# Designing a nanobody against a halobacterial output domain

This site poses the problem of binding exposed β-strands and their flanking loops, where backbone hydrogen-bonding groups, hydrophobic side chains and charges lie close together. The target is a Halobacterial output domain-containing protein from Halobacteriales, possibly a single domain of it, and the binder is a nanobody.

Target sequence: MRRRVTDGGNSVDPTDRTAVRDHLERFSGSGTVTETDDGTLRADFSGRTHVAVAPDGTLDTGMPLHSFAGTPERLVFDHDSGELRAELDGESVYVFRRP

Starting nanobody: QVQLVESGGGLVQAGGSLKVSCAASGRSLNSYLAAWFRQAPGKEREFVSGIIRRNFKMYADSVKGRFTISRDNTKNTVSLQMDSLKPEDTAVYYCAARENPLGEWDEPEVYDYWGQGTQVTVSS

All structures and binding effects here come from computation, not from measurement. Numbering runs sequentially along each chain and follows no antibody scheme.

In the starting design, the nanobody's K57, Y59 and D61 form backbone hydrogen bonds with target A69, S67 and L65. CDR2 also covers target L88, while CDR3 reaches target H66, F68 and the strand from S92 to V95. Each mutant is made from the current lead, initially the starting design, and compared with it.

## R53→F

Given R53→F, the mutant is expected to fall far short of the current lead in binding the target. This CDR2 arginine lies against target L88, hydrogen-bonds to its backbone and forms a salt bridge with target E91. Phenylalanine can offer neither polar interaction, which may explain the loss, but the mutant has no reliable pose to inspect.

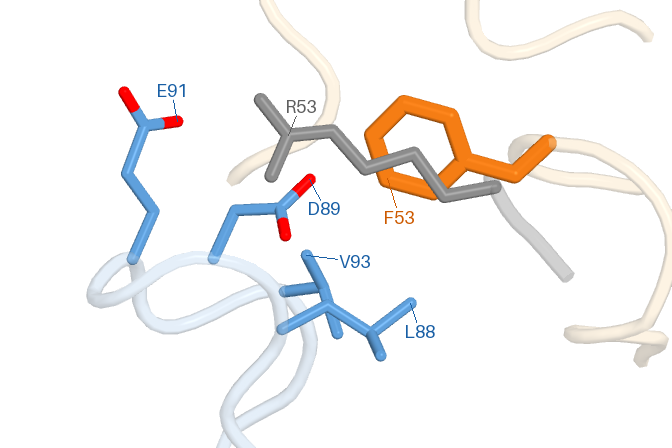
R53→F beside target L88, D89, E91 and V93, with the old side chain gray, the new one orange and target residues blue. These views use one predicted model apiece and draw its polar contacts as dashes; the discussion ignores those that don't recur across predictions.

## Y59→F

Y59→F, when placed in the current lead, leaves predicted binding about where it is. This CDR2 position pairs with target S67 through its backbone, and phenylalanine keeps that hydrogen bond. The tyrosine hydroxyl appears dispensable, and the small shifts at nanobody M58 and W105 have no evident net effect.

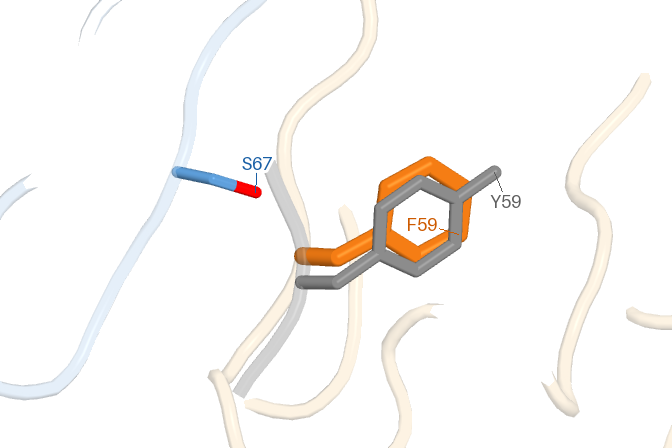
Y59→F beside target S67.

## L102→G

With L102→G, predicted affinity stays roughly put. The CDR3 leucine rests along target S92 through V95, whereas glycine only grazes V93. The salt bridge from nanobody R53 to target E91 also disappears. Since so much can go without a clear penalty, these contacts probably contribute little. The lead keeps L102.

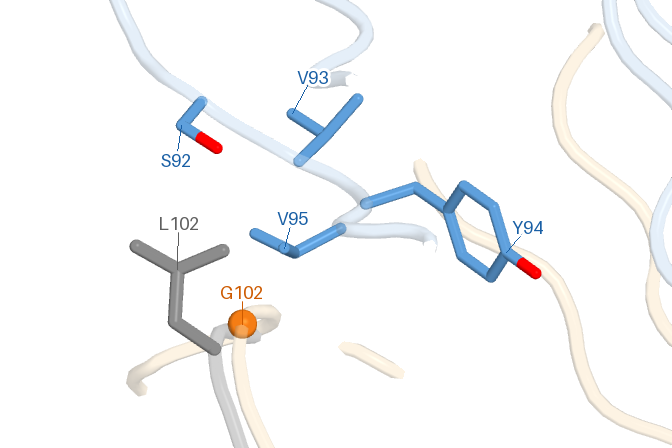
L102→G beside target S92, V93, Y94 and V95.

## F56→I

Scoring of F56→I places its predicted binding below that of the current lead. The CDR2 phenylalanine sits among target F68, G70, T71, P72, A86, L88 and V93. Isoleucine is also hydrophobic, but it is smaller and branches next to the backbone, so it may fit poorly. The mutant's pose is too uncertain to confirm this.

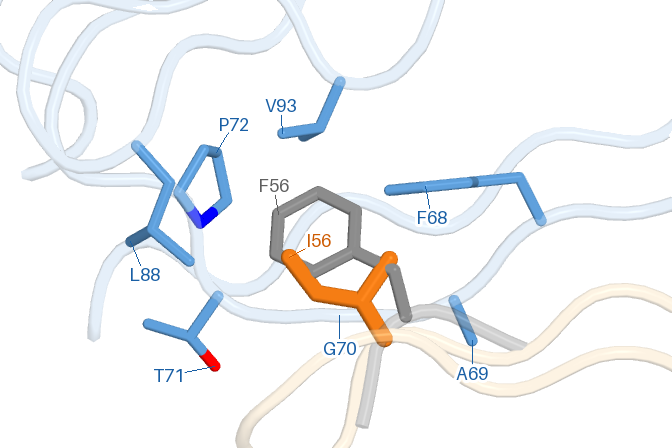
F56→I beside target F68, A69, G70, T71, P72, L88 and V93.

## G103→P

Given G103→P, the mutant is expected to surpass the current lead by a wide margin. The CDR3 glycine makes no persistent target contact, but proline lies against target S92, V93, Y94 and V95. Nanobody W105 gains a hydrogen bond to the backbone of target V93, while L102 gives up target Y94 and V95 and R53 loses its salt bridge to target E91.

Proline restricts the backbone and supplies a compact nonpolar ring, so it plausibly holds the loop in a shape that suits this strand. This mutant becomes the current lead.

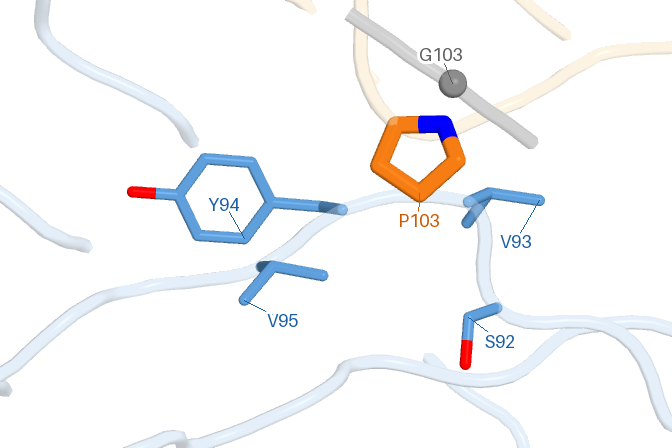
G103→P beside target S92, V93, Y94 and V95, with the old binder laid onto the new pose.

## R53→T

R53→T shifts predicted binding unfavorably. In the current lead, this arginine lies against target L88 and its salt bridge is with target D89. Threonine is short and neutral, and only brushes L88. Together with the phenylalanine result, this suggests that the position needs a long, positively charged side chain to reach the nearby acidic residues.

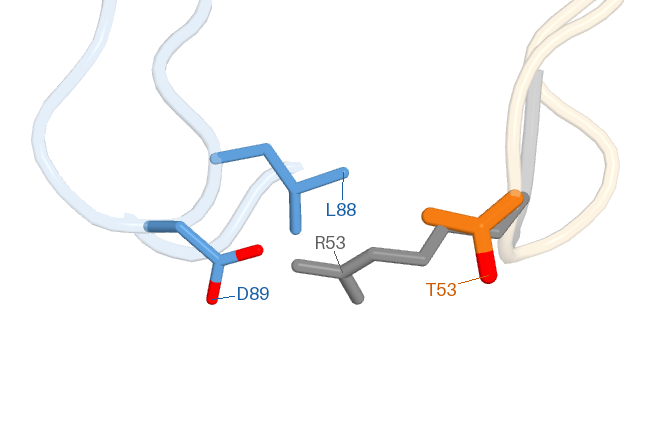
R53→T beside target L88 and D89.

## N55→H

With N55→H, affinity will probably drop sharply. The CDR2 asparagine makes only glancing contact with target A69 and G70, and histidine adds an equally light touch on T71. Elsewhere, nanobody M58 leaves target H66 and Y94, and W105 moves onto them from target F68. The contacts at position 55 do not explain a loss this large.

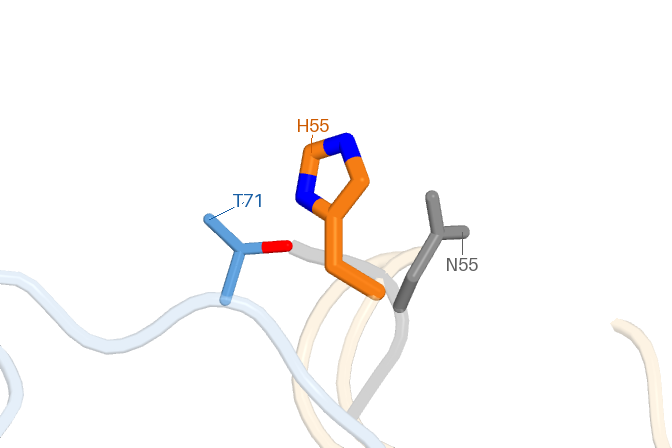
N55→H beside target T71.

## F56→I with P103 present

Scored in the lead that carries P103, F56→I is predicted to bind far more weakly than that lead. Of the phenylalanine's partners, isoleucine retains target F68 and L88 but loses G70, T71, P72 and V93. Nanobody M58 and W105 rearrange as they do with N55→H. Isoleucine thus fares poorly in both backgrounds, which suggests a local mismatch of size or shape.

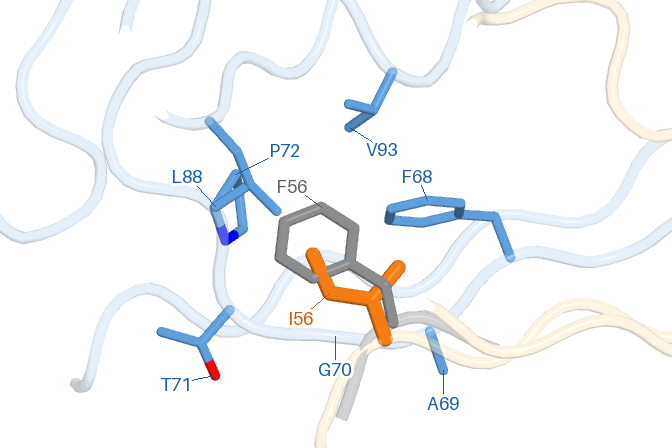
F56→I in the P103 background, beside target F68, A69, G70, T71, P72, L88 and V93.

## P103→I

Given P103→I, the mutant is expected to bind much less well than the current lead. Isoleucine keeps target Y94 and V95 but loses S92 and V93. The same rearrangement of nanobody M58 and W105 appears, and a new hydrogen bond from D106 to target H66 does not compensate. Hydrophobicity alone seems insufficient here, and proline's ring shape or backbone constraint probably matters.

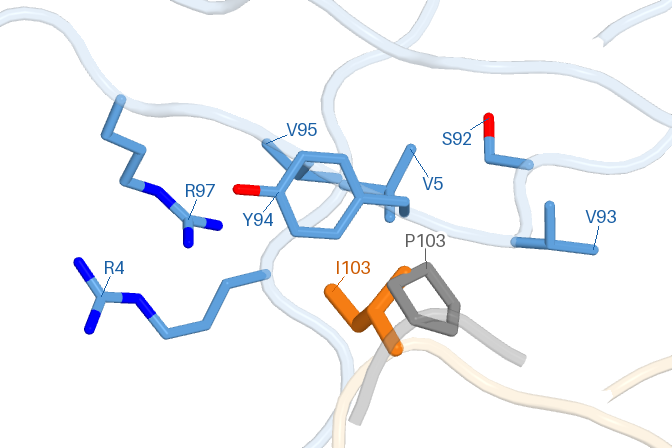
P103→I beside target R4, V5, S92, V93, Y94, V95 and R97.

## F56→L

F56→L, when placed in the current lead, shifts predicted binding favorably. Leucine contacts target F68, G70 and L88, giving up the ring's contacts with T71, P72 and V93, so a broader footprint is not the explanation.

Leucine is the same size as isoleucine but branches one carbon farther from the backbone, as phenylalanine does. The site therefore seems to disfavor β-branching and to have no need of an aromatic ring. L56 joins P103 in the current lead.

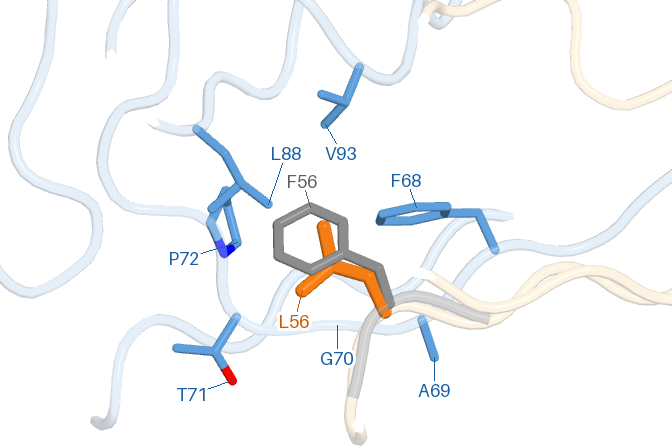
F56→L beside target F68, A69, G70, T71, P72, L88 and V93.

## K57→T

With K57→T, affinity will probably remain much the same. Both residues make the same backbone hydrogen bond from CDR2 to target A69. Lysine's length and charge apparently add little, and the lead keeps K57.

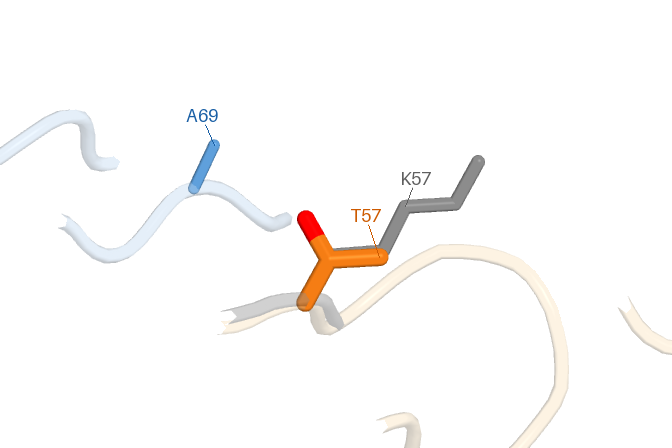
K57→T beside target A69.

## N55→Q

Scoring of N55→Q puts its predicted binding far below that of the current lead. Glutamine skims target A69, G70 and T71 just as asparagine does in this lead, while nanobody F47 and D106 lose contact with target H66. The local contacts again offer no explanation. Both glutamine and histidine are larger than asparagine, whose size or backbone preferences may support the CDR2 turn.

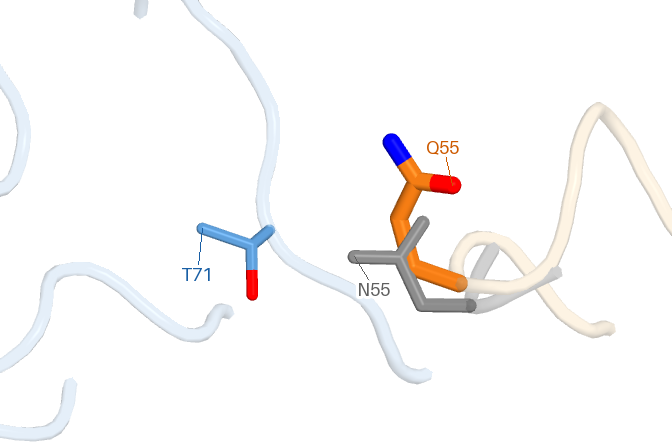
N55→Q beside target T71.

## L102→I

Given L102→I, the mutant is expected to roughly equal the current lead, which keeps its leucine. With P103 present, either side chain only grazes target S92 and V93, consistent with the earlier tolerance of glycine. Nanobody F47 and D106 lose target H66 here too, so that loss alone is unlikely to explain the N55→Q result.

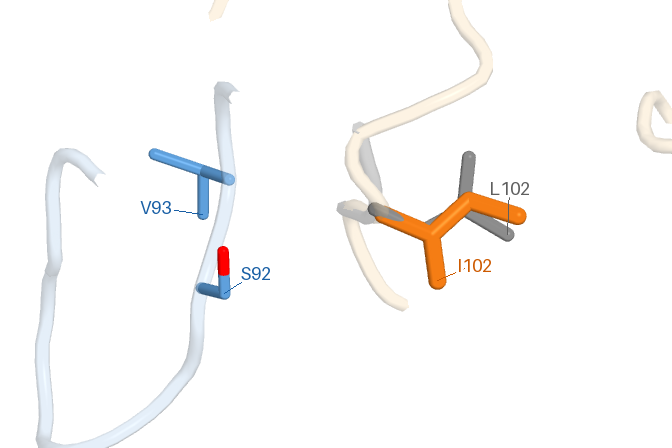
L102→I beside target S92 and V93.

## Y59→T

Y59→T leaves modelled binding essentially unchanged. The backbone hydrogen bond to target S67 survives removal of the whole ring, and an added contact between nanobody P101 and target V93 brings no clear benefit. Position 59 appears to work through its main chain, and the lead keeps Y59.

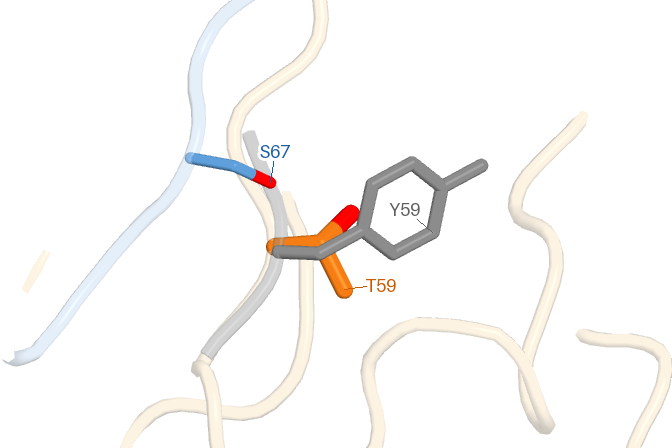
Y59→T beside target S67.

## D106→E

With D106→E, affinity will probably increase. The CDR3 aspartate rests against target H66, whereas the longer glutamate only brushes L65 and H66. Elsewhere, nanobody R54 gains a backbone hydrogen bond and packing with target T71, D61 gains contact with target P64, and F47 leaves H66.

The charge is unchanged and the direct contact is lighter, so the benefit may come from a small adjustment in how the whole nanobody sits. E106 is carried into the current lead.

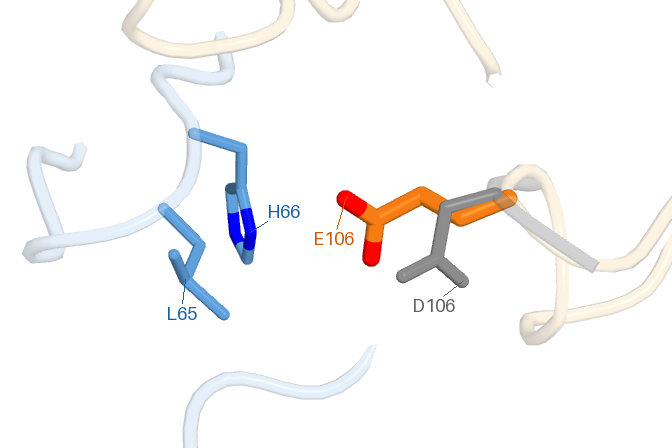
D106→E beside target L65 and H66.

## P103→R

Scoring of P103→R places its predicted binding far below that of the current lead. Arginine still contacts target S92 through V95 and also reaches R3, but it brings a positive charge close to target R3 and R97. Repulsion is a likely cost, in addition to the loss of proline's constraint that the isoleucine mutant shares.

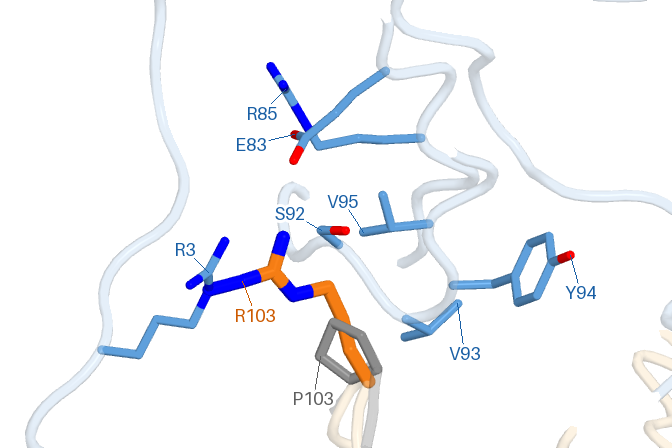
P103→R beside target R3, E83, R85, S92, V93, Y94 and V95.

## The resulting design

The best design overall carries F56→L, G103→P and D106→E. It is predicted to bind far better than the starting nanobody, and its interface is modelled with confidence.

Final nanobody: QVQLVESGGGLVQAGGSLKVSCAASGRSLNSYLAAWFRQAPGKEREFVSGIIRRNLKMYADSVKGRFTISRDNTKNTVSLQMDSLKPEDTAVYYCAARENPLPEWEEPEVYDYWGQGTQVTVSS

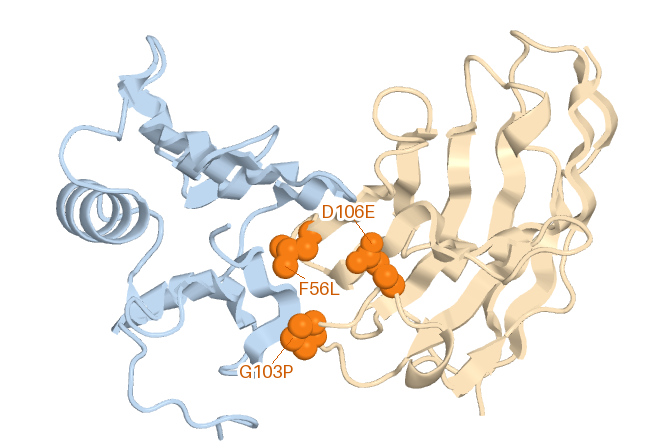
The whole final complex, with the target pale blue, the binder pale orange and the side chains that differ from the start as orange spheres.

## What this target wants from a binder

The predictions favor a nanobody that pairs its backbone at positions 57, 59 and 61 with target A69, S67 and L65. The side chains tried at 57 and 59 make little difference, as do those at 102.

In CDR2, they favor leucine at 56, against target F68 and L88, and arginine at 53, which in the final model forms salt bridges with target E73 and D89. Asparagine is preferred at 55 despite its faint contact.

In CDR3, they favor proline at 103, against target S92 through V95, and glutamate over aspartate at 106. Nanobody I52, R54, M58 and W105 also contribute contacts in the final model, but no mutant tests them directly.

The computed results argue against neutral replacements for the nanobody's R53, larger residues at 55, β-branching at 56 and giving up P103, including for a positive charge near target R3 and R97.